Side-chain replacements in a nanobody designed against a phage tail protein

The target was a phage tail protein with the sequence: MDFKDKINGILLTQMGAAIQTGAEALLEFPERKEVYENDWAEQNGGEYDLAEPKFKDKDVTLKMCILANNHAQFWQYRAALFNELKKAGELSLYIFDHDKTYKVFYKKSSGFKISLKRLKNVEKVFVKFDLTFKVLQNEI

The starting binder was a nanobody, numbered here sequentially along its chain: QLQLVESGGGLVQAGGSMRLSCAASGSISKSLFGWHRQAPGKQRELVAAIFLELSIYDDSVKGRFTISRDNTKNTVYLQMNSLKVEDTAVYYCARLGDDDDDKLYWGQGTQVTVSS

Computed backbone of the complex, before any changes:
Amino acid sequence: MDFKDKINGILLTQMGAAIQTGAEALLEFPERKEVYENDWAEQNGGEYDLAEPKFKDKDVTLKMCILANNHAQFWQYRAALFNELKKAGELSLYIFDHDKTYKVFYKKSSGFKISLKRLKNVEKVFVKFDLTFKVLQNEI
Amino acid sequence: QLQLVESGGGLVQAGGSMRLSCAASGSISKSLFGWHRQAPGKQRELVAAIFLELSIYDDSVKGRFTISRDNTKNTVYLQMNSLKVEDTAVYYCARLGDDDDDKLYWGQGTQVTVSS
Repeated sequence: MDFKDKINGILLTQMGAAIQTGAEALLEFPERKEVYENDWAEQNGGEYDLAEPKFKDKDVTLKMCILANNHAQFWQYRAALFNELKKAGELSLYIFDHDKTYKVFYKKSSGFKISLKRLKNVEKVFVKFDLTFKVLQNEI
Repeated sequence: QLQLVESGGGLVQAGGSMRLSCAASGSISKSLFGWHRQAPGKQRELVAAIFLELSIYDDSVKGRFTISRDNTKNTVYLQMNSLKVEDTAVYYCARLGDDDDDKLYWGQGTQVTVSS
């Protein structure tokens, strides 16, 4: 599938990977940073600096999977994916359904679960896991 | 619970083509599905599996079989081309897992017979 999700211009499917859920969080408006406030005892309410609003970066967790023909291929796919995640600088995360590339950096992975272990005589590997990225707002 | 119904099996000559269908009683979009087969006297084996845009195949069918799905019809397909006598088996559709669990659901099976 030449027109699906990518990281650093590489199709996730070329690394046996896909995004299951979580990409909708990328559509959310960024959270505004706290506004500086003066809350003088001599006045009702507070005074706020509203001149130049600033916005927070956000964490987005994507539920991921890797599907491989055997354990050797799984380790190859996992290595290829991590080689992209560990690159210096910003990563480019392209979400096909949004037709949008997001600037992110990799924070952590978690929640690895191996499926198909209940199927005897099956060498295929299906692994689900979470990837957490920081989504950069420096180009708002 | 989830029910799976296979159809499309039958008799076909070697070199022919056939498409199997697996209609699910619920959504398939978030689930890993597989086609398995069992020949007489043999163990049931995974032929192909699909999850989202990812698919995998047993080496014996790679290049001849294509697994696909239609989420709007809750149906998984197995297109079988260049059929060989050794493809003769009962073919089973299975849900192999989803977001929440790895519970297995099996269809009743459909017979595929390839004659020389």

All structures and binding outcomes came from computed models of the complex, not from measurement.

Introducing p.Ile56Asn into CDR2 of the binder gave a decline in predicted binding against the starting design, which remained the reference. Isoleucine had rested against target Leu67, Asn69 and Lys124. Asparagine kept these neighbours and added a hydrogen bond to Lys124, while binder Glu53 lost touch with target Thr13. The new bond probably did not repay the cost of taking an amide out of water and placing it beside a leucine.

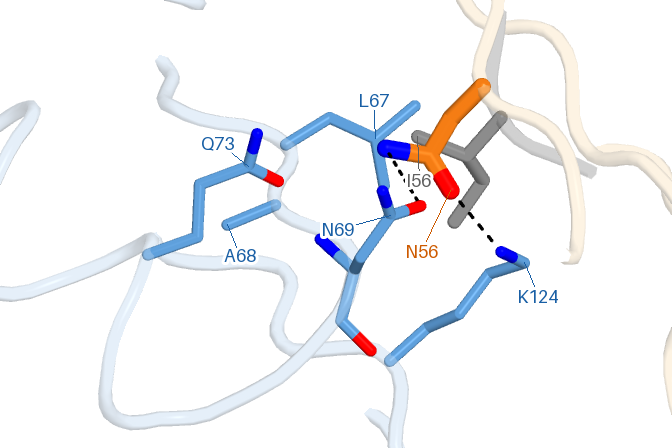
The p.Ile56Asn replacement, with the old side chain in gray, the new one in orange, and target residues including Leu67, Asn69 and Lys124 in blue. The close-ups each come from a single predicted structure, whose polar contacts are dashed; a bond that most other predictions lack is treated as absent in the text.

For the p.Ile56Tyr design, the prediction was much worse binding. Tyrosine reached target Leu67 and Lys124 but not Asn69, and the nanobody shifted, gaining some contacts and losing others, including the hydrogen bond from its framework Gln43 to target Asn121. The ring seemed too large for the original arrangement.

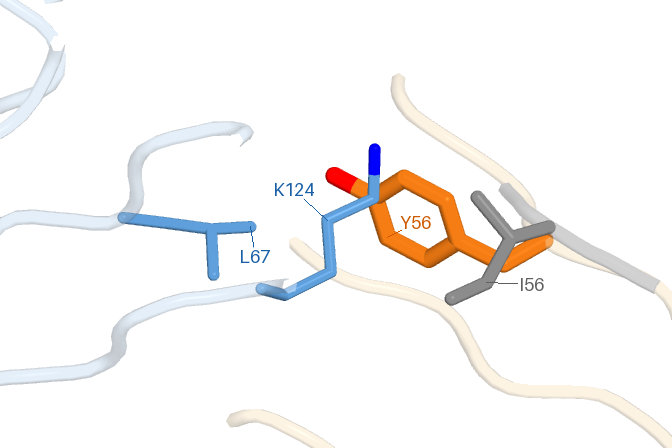
The p.Ile56Tyr replacement beside target Leu67 and Lys124, with the old binder laid onto the new pose.

When p.Leu54Phe was evaluated, the binder was predicted to bind far more weakly than the reference. Leu54, in CDR2, had nestled among target Thr13, Gly16, Ala17, Ala18 and Leu67. With phenylalanine, no reliable placement of the nanobody emerged, suggesting that this largely nonpolar patch could not accept a rigid ring in place of a branched chain.

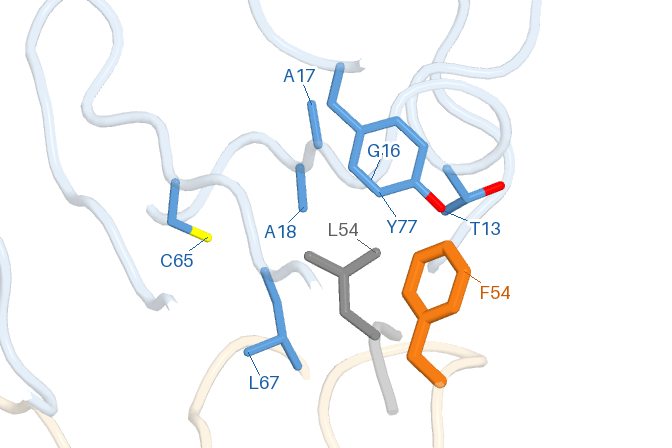
The p.Leu54Phe replacement among target residues including Thr13, Gly16, Ala17, Ala18 and Leu67.

Introducing p.Leu52His into CDR2 brought a large decline in predicted binding. Both leucine and the more polar histidine lay against target Gln20, so the contacts did not explain the loss.

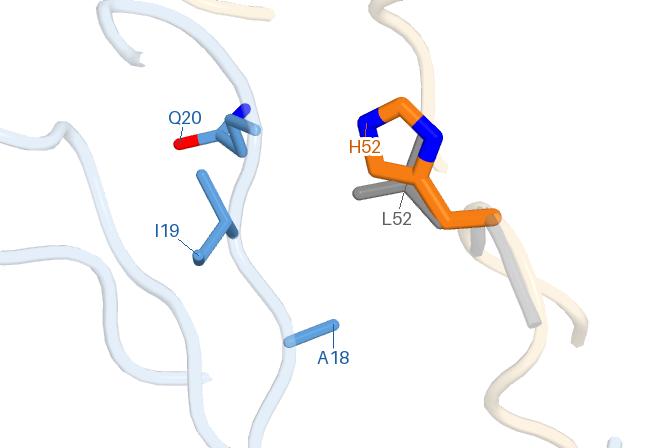
The p.Leu52His replacement beside target Ala18, Ile19 and Gln20.

The p.Ile56Asp design was expected to bind the target much worse. Where isoleucine had met target Leu67, Asn69 and Lys124, aspartate left the geometry of the complex uncertain. A carboxylate is costly to strip of water, and the nearby lysine apparently offered too little in return.

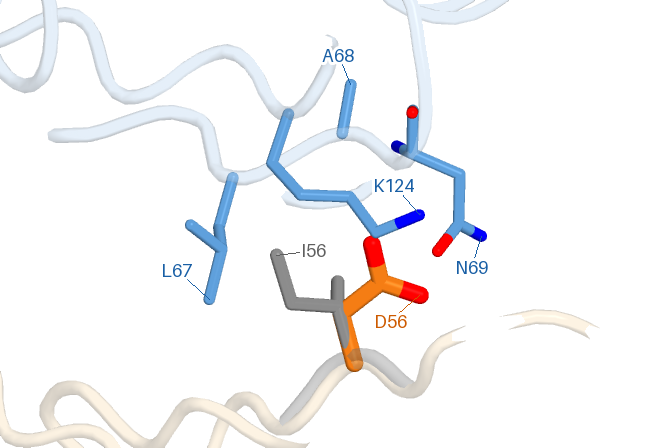
The p.Ile56Asp variant laid onto the earlier design's pose, with target Leu67, Ala68, Asn69 and Lys124.

On evaluation, p.Leu54Arg gave far weaker computed binding than the reference. Arginine gave up the nonpolar contacts of leucine and formed hydrogen bonds to target Asn69 and the backbone of Leu67. The nanobody moved, and its Gln43 lost the bond to target Asn121. Polar links appeared to be a poor exchange for the fit of leucine.

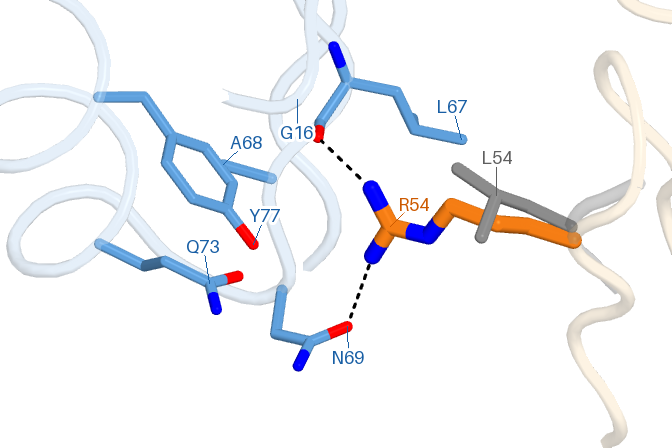
The p.Leu54Arg replacement near target Gly16, Leu67, Ala68 and Asn69, with the old binder laid onto the new pose.

Introducing p.Ile56Trp produced a steep fall in predicted binding. The model gave no dependable arrangement to compare with that of isoleucine against target Leu67, Asn69 and Lys124. Taken with tyrosine, the result implied little room for an aromatic side chain here.

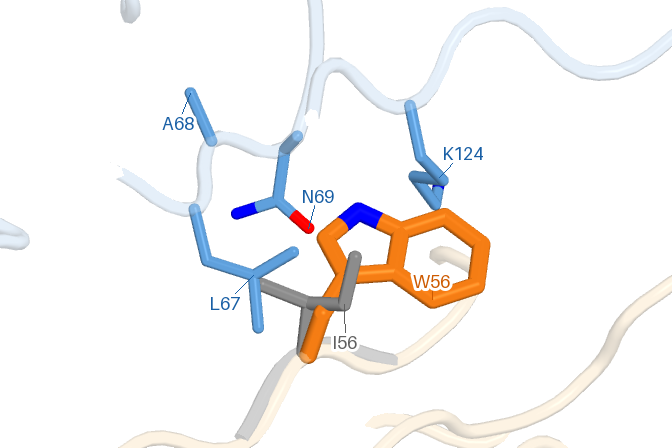
The p.Ile56Trp variant laid onto the earlier design's pose, with target Leu67, Ala68, Asn69 and Lys124.

For p.Asp58Lys, in CDR2, the prediction was much worse binding. Aspartate had made no persistent contact with the target, and the variant could not be positioned with confidence, so contacts offered no explanation. The reversed charge may have repelled target Lys124 or disturbed the binder itself.

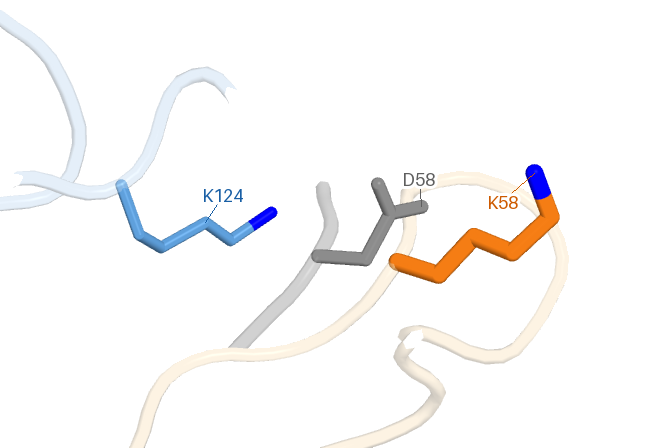
The p.Asp58Lys replacement, shown with target Lys124.

When p.Lys30Asn, in CDR1, was evaluated, the binder was predicted to bind more strongly than the reference. Lysine had lacked a steady partner, asparagine only grazed target Gln20 and Lys128, and binder Asp102 lost its packing against target Ser115. These contacts hardly accounted for the gain, although removing a positive charge near target Lys128 may have helped. This design became the reference.

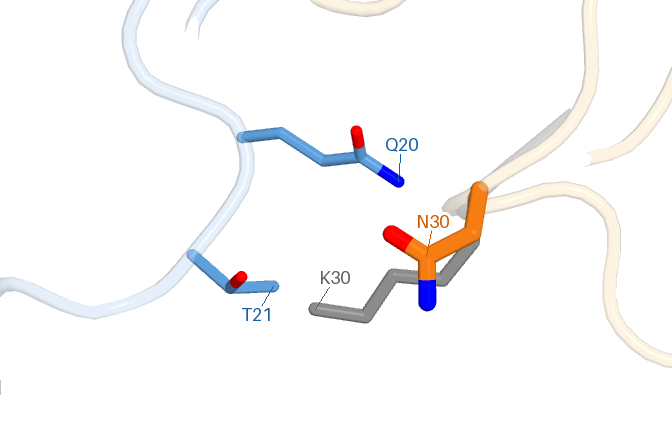
The p.Lys30Asn replacement near target Gln20 and Thr21.

Introducing p.Asp98Glu into CDR3 gave no appreciable shift in predicted binding, and the replacement was not kept. Aspartate had only brushed target Lys128, whereas the longer glutamate formed a salt bridge with it and leaned on target Phe126. The costs of desolvating the charges and ordering a flexible side chain may have cancelled the benefit.

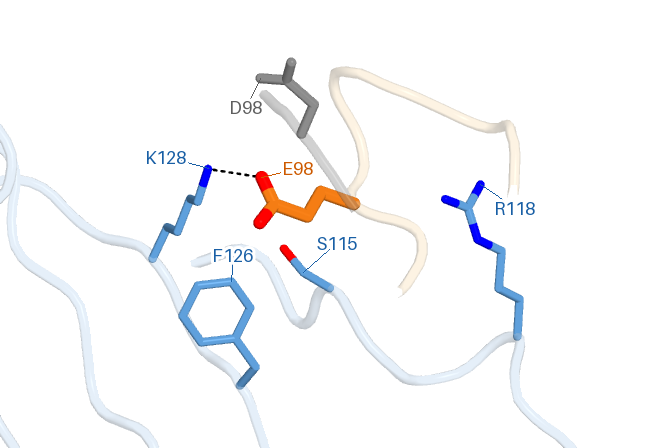
The p.Asp98Glu replacement with target Ser115, Arg118, Phe126 and Lys128.

The p.Phe51Trp design was modelled as binding much worse. Phe51, in CDR2, had lain against target Gln20, Cys65, Phe126 and Lys128. With tryptophan the complex had no well-defined arrangement, plausibly because the larger double ring did not fit among these neighbours.

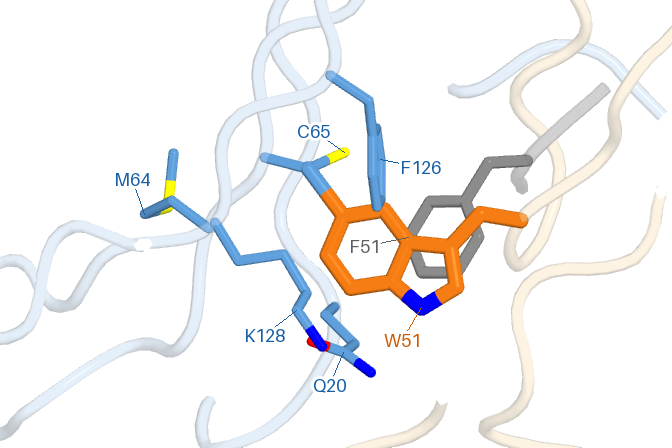
The p.Phe51Trp replacement among target Gln20, Met64, Cys65, Phe126 and Lys128.

On evaluation, p.Asp99Gly, in CDR3, was predicted to bind about as strongly as the reference and was not retained. The salt bridge from aspartate to target Lys128 gave way to a backbone hydrogen bond from glycine to target Ser115. Binder Tyr57 and Asp98 also gained backbone bonds, to target Asn69 and Lys128 respectively. One set of polar contacts seemed to substitute for another.

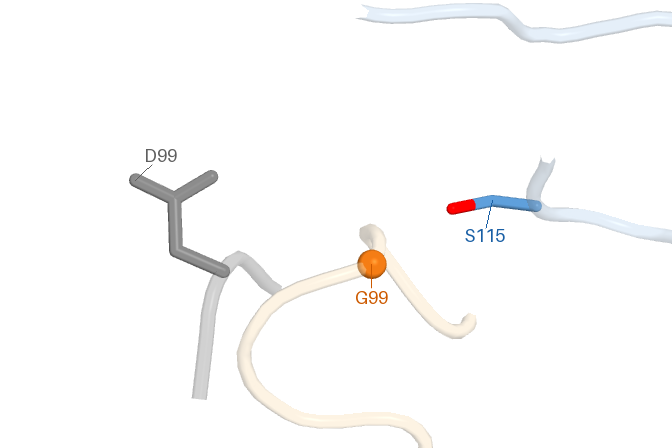
The p.Asp99Gly replacement beside target Ser115, with the old binder laid onto the new pose.

Introducing p.Asn30Arg led to a large decline in predicted binding. The light contacts of asparagine with target Gln20 and Lys128 were exchanged for a backbone hydrogen bond to Gln20, which by itself did not explain a loss. Since both lysine and arginine fared worse than asparagine, a long, positively charged side chain was probably unwelcome here.

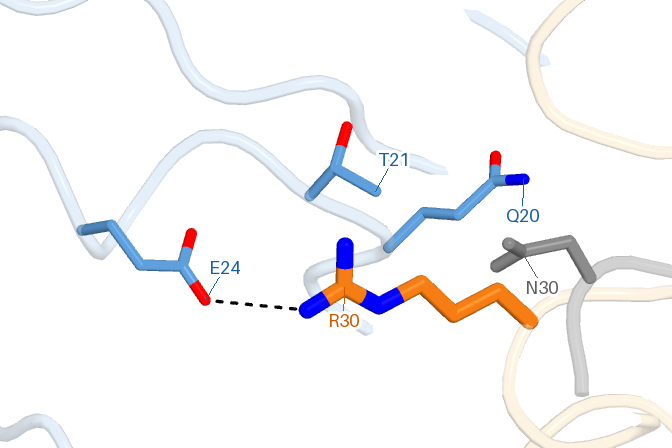
The p.Asn30Arg replacement near target Gln20, Thr21 and Glu24.

For the p.Leu54Trp design, the prediction was much worse binding. Leucine had fitted against target Thr13, Gly16, Ala17, Ala18 and Leu67, but tryptophan yielded no trustworthy complex. As with phenylalanine, ring bulk was the likely obstacle.

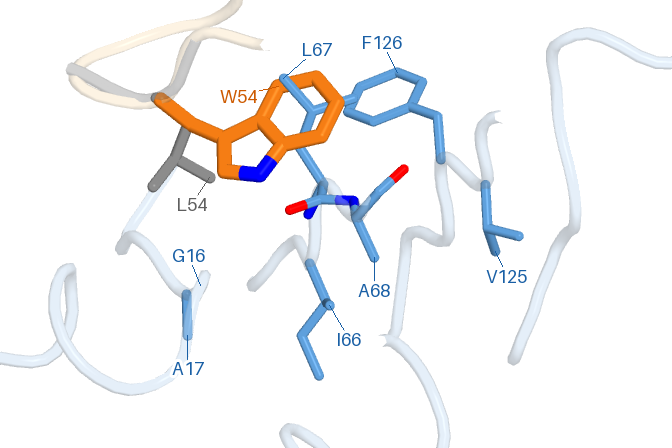
The p.Leu54Trp variant laid onto the earlier design's pose, with target residues including Gly16, Ala17, Leu67 and Phe126.

When p.Ile56Val was evaluated, the binder was predicted to bind more strongly than the reference. Valine touched the same target residues as isoleucine had in the reference, Leu67, Ala68, Asn69 and Lys124, so no new partner explained the gain. One carbon smaller but still branched and nonpolar, it may have sat more easily at a site that had disfavored both polar and bulky residues. The reference now carried p.Lys30Asn + p.Ile56Val.

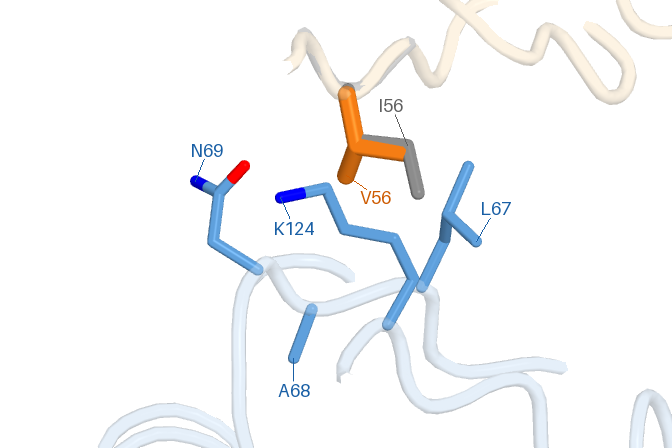
The p.Ile56Val replacement among target Leu67, Ala68, Asn69 and Lys124.

Introducing p.Leu54Val caused a sharp decline in predicted binding. Without leucine against target Thr13, Gly16, Ala17, Ala18 and Leu67, the nanobody could not be placed reliably. Valine was probably too short to span this patch. With larger and charged residues also disfavored, the site appeared to select for shape as well as hydrophobicity.

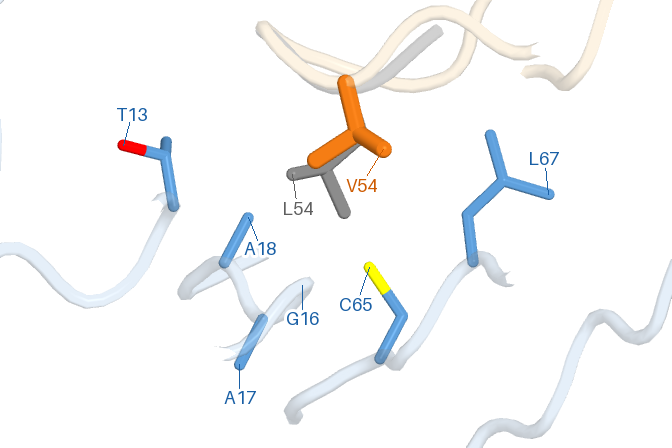
The p.Leu54Val variant laid onto the earlier design's pose, with target residues including Thr13, Gly16, Ala17, Ala18 and Leu67.

The p.Phe51Ile design was expected to bind the target better, and it became the reference. Isoleucine kept the contacts of phenylalanine with target Gln20, Cys65 and Phe126. Binder Asn30 gained a backbone hydrogen bond to target Gln20, and binder Asp100 a salt bridge to target Lys63, while binder Asp99 settled against Gln20 and lost its bridge to target Lys128. The order of isoleucine over phenylalanine over tryptophan suggested that less bulk let the neighbouring loops seat better.

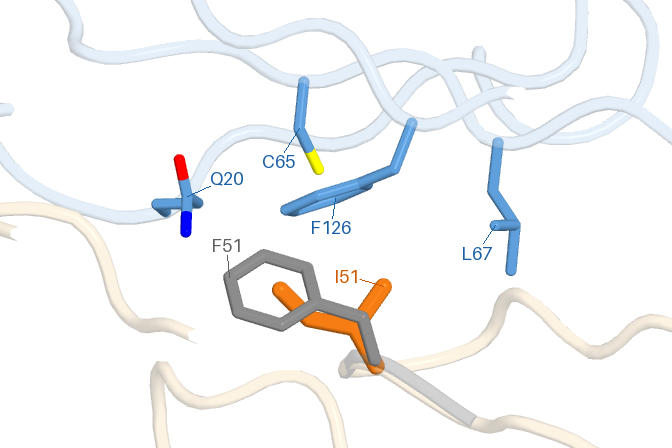
The p.Phe51Ile replacement among target Gln20, Cys65, Leu67 and Phe126.

The best design overall, p.Lys30Asn + p.Phe51Ile + p.Ile56Val, had a confidently modelled interface and was predicted to bind far better than the start. Its sequence was: QLQLVESGGGLVQAGGSMRLSCAASGSISNSLFGWHRQAPGKQRELVAAIILELSVYDDSVKGRFTISRDNTKNTVYLQMNSLKVEDTAVYYCARLGDDDDDKLYWGQGTQVTVSS

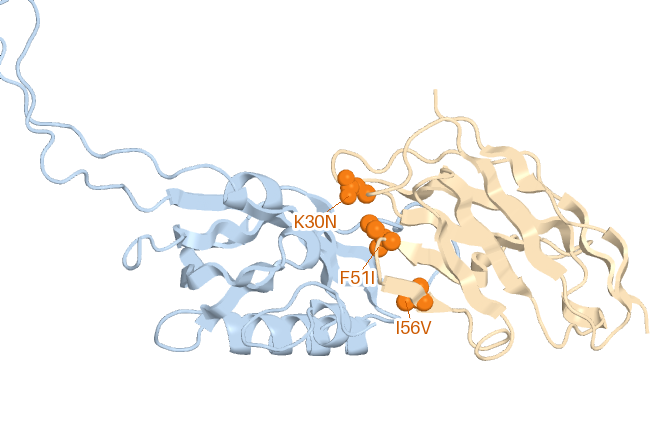
The whole final complex, with the target in pale blue, the binder in pale orange, and the side chains that differ from the start as orange spheres.

Against this target, the predictions favored an interface carried by closely sized aliphatic side chains in CDR2. These were isoleucine at binder position 51 against target Cys65 and Phe126, leucine at 54 against the patch around target Ala17 and Leu67, and valine at 56 beside target Leu67 and Lys124. Leucine was preferred to histidine at binder position 52, and neutral asparagine to lysine or arginine at 30. Binder Leu32, Leu46, Leu96 and Leu104 supplied further nonpolar contacts but were never varied. The acidic CDR3 paired with target Lys63 and Lys128 and tolerated the replacements tried at 98 and 99.

The predictions disfavored tryptophan at binder position 51, aromatic or polar residues at 54 and 56, shortening to valine at 54, and positive charge at 30 or 58. An added hydrogen bond or salt bridge was by itself a poor guide to predicted binding.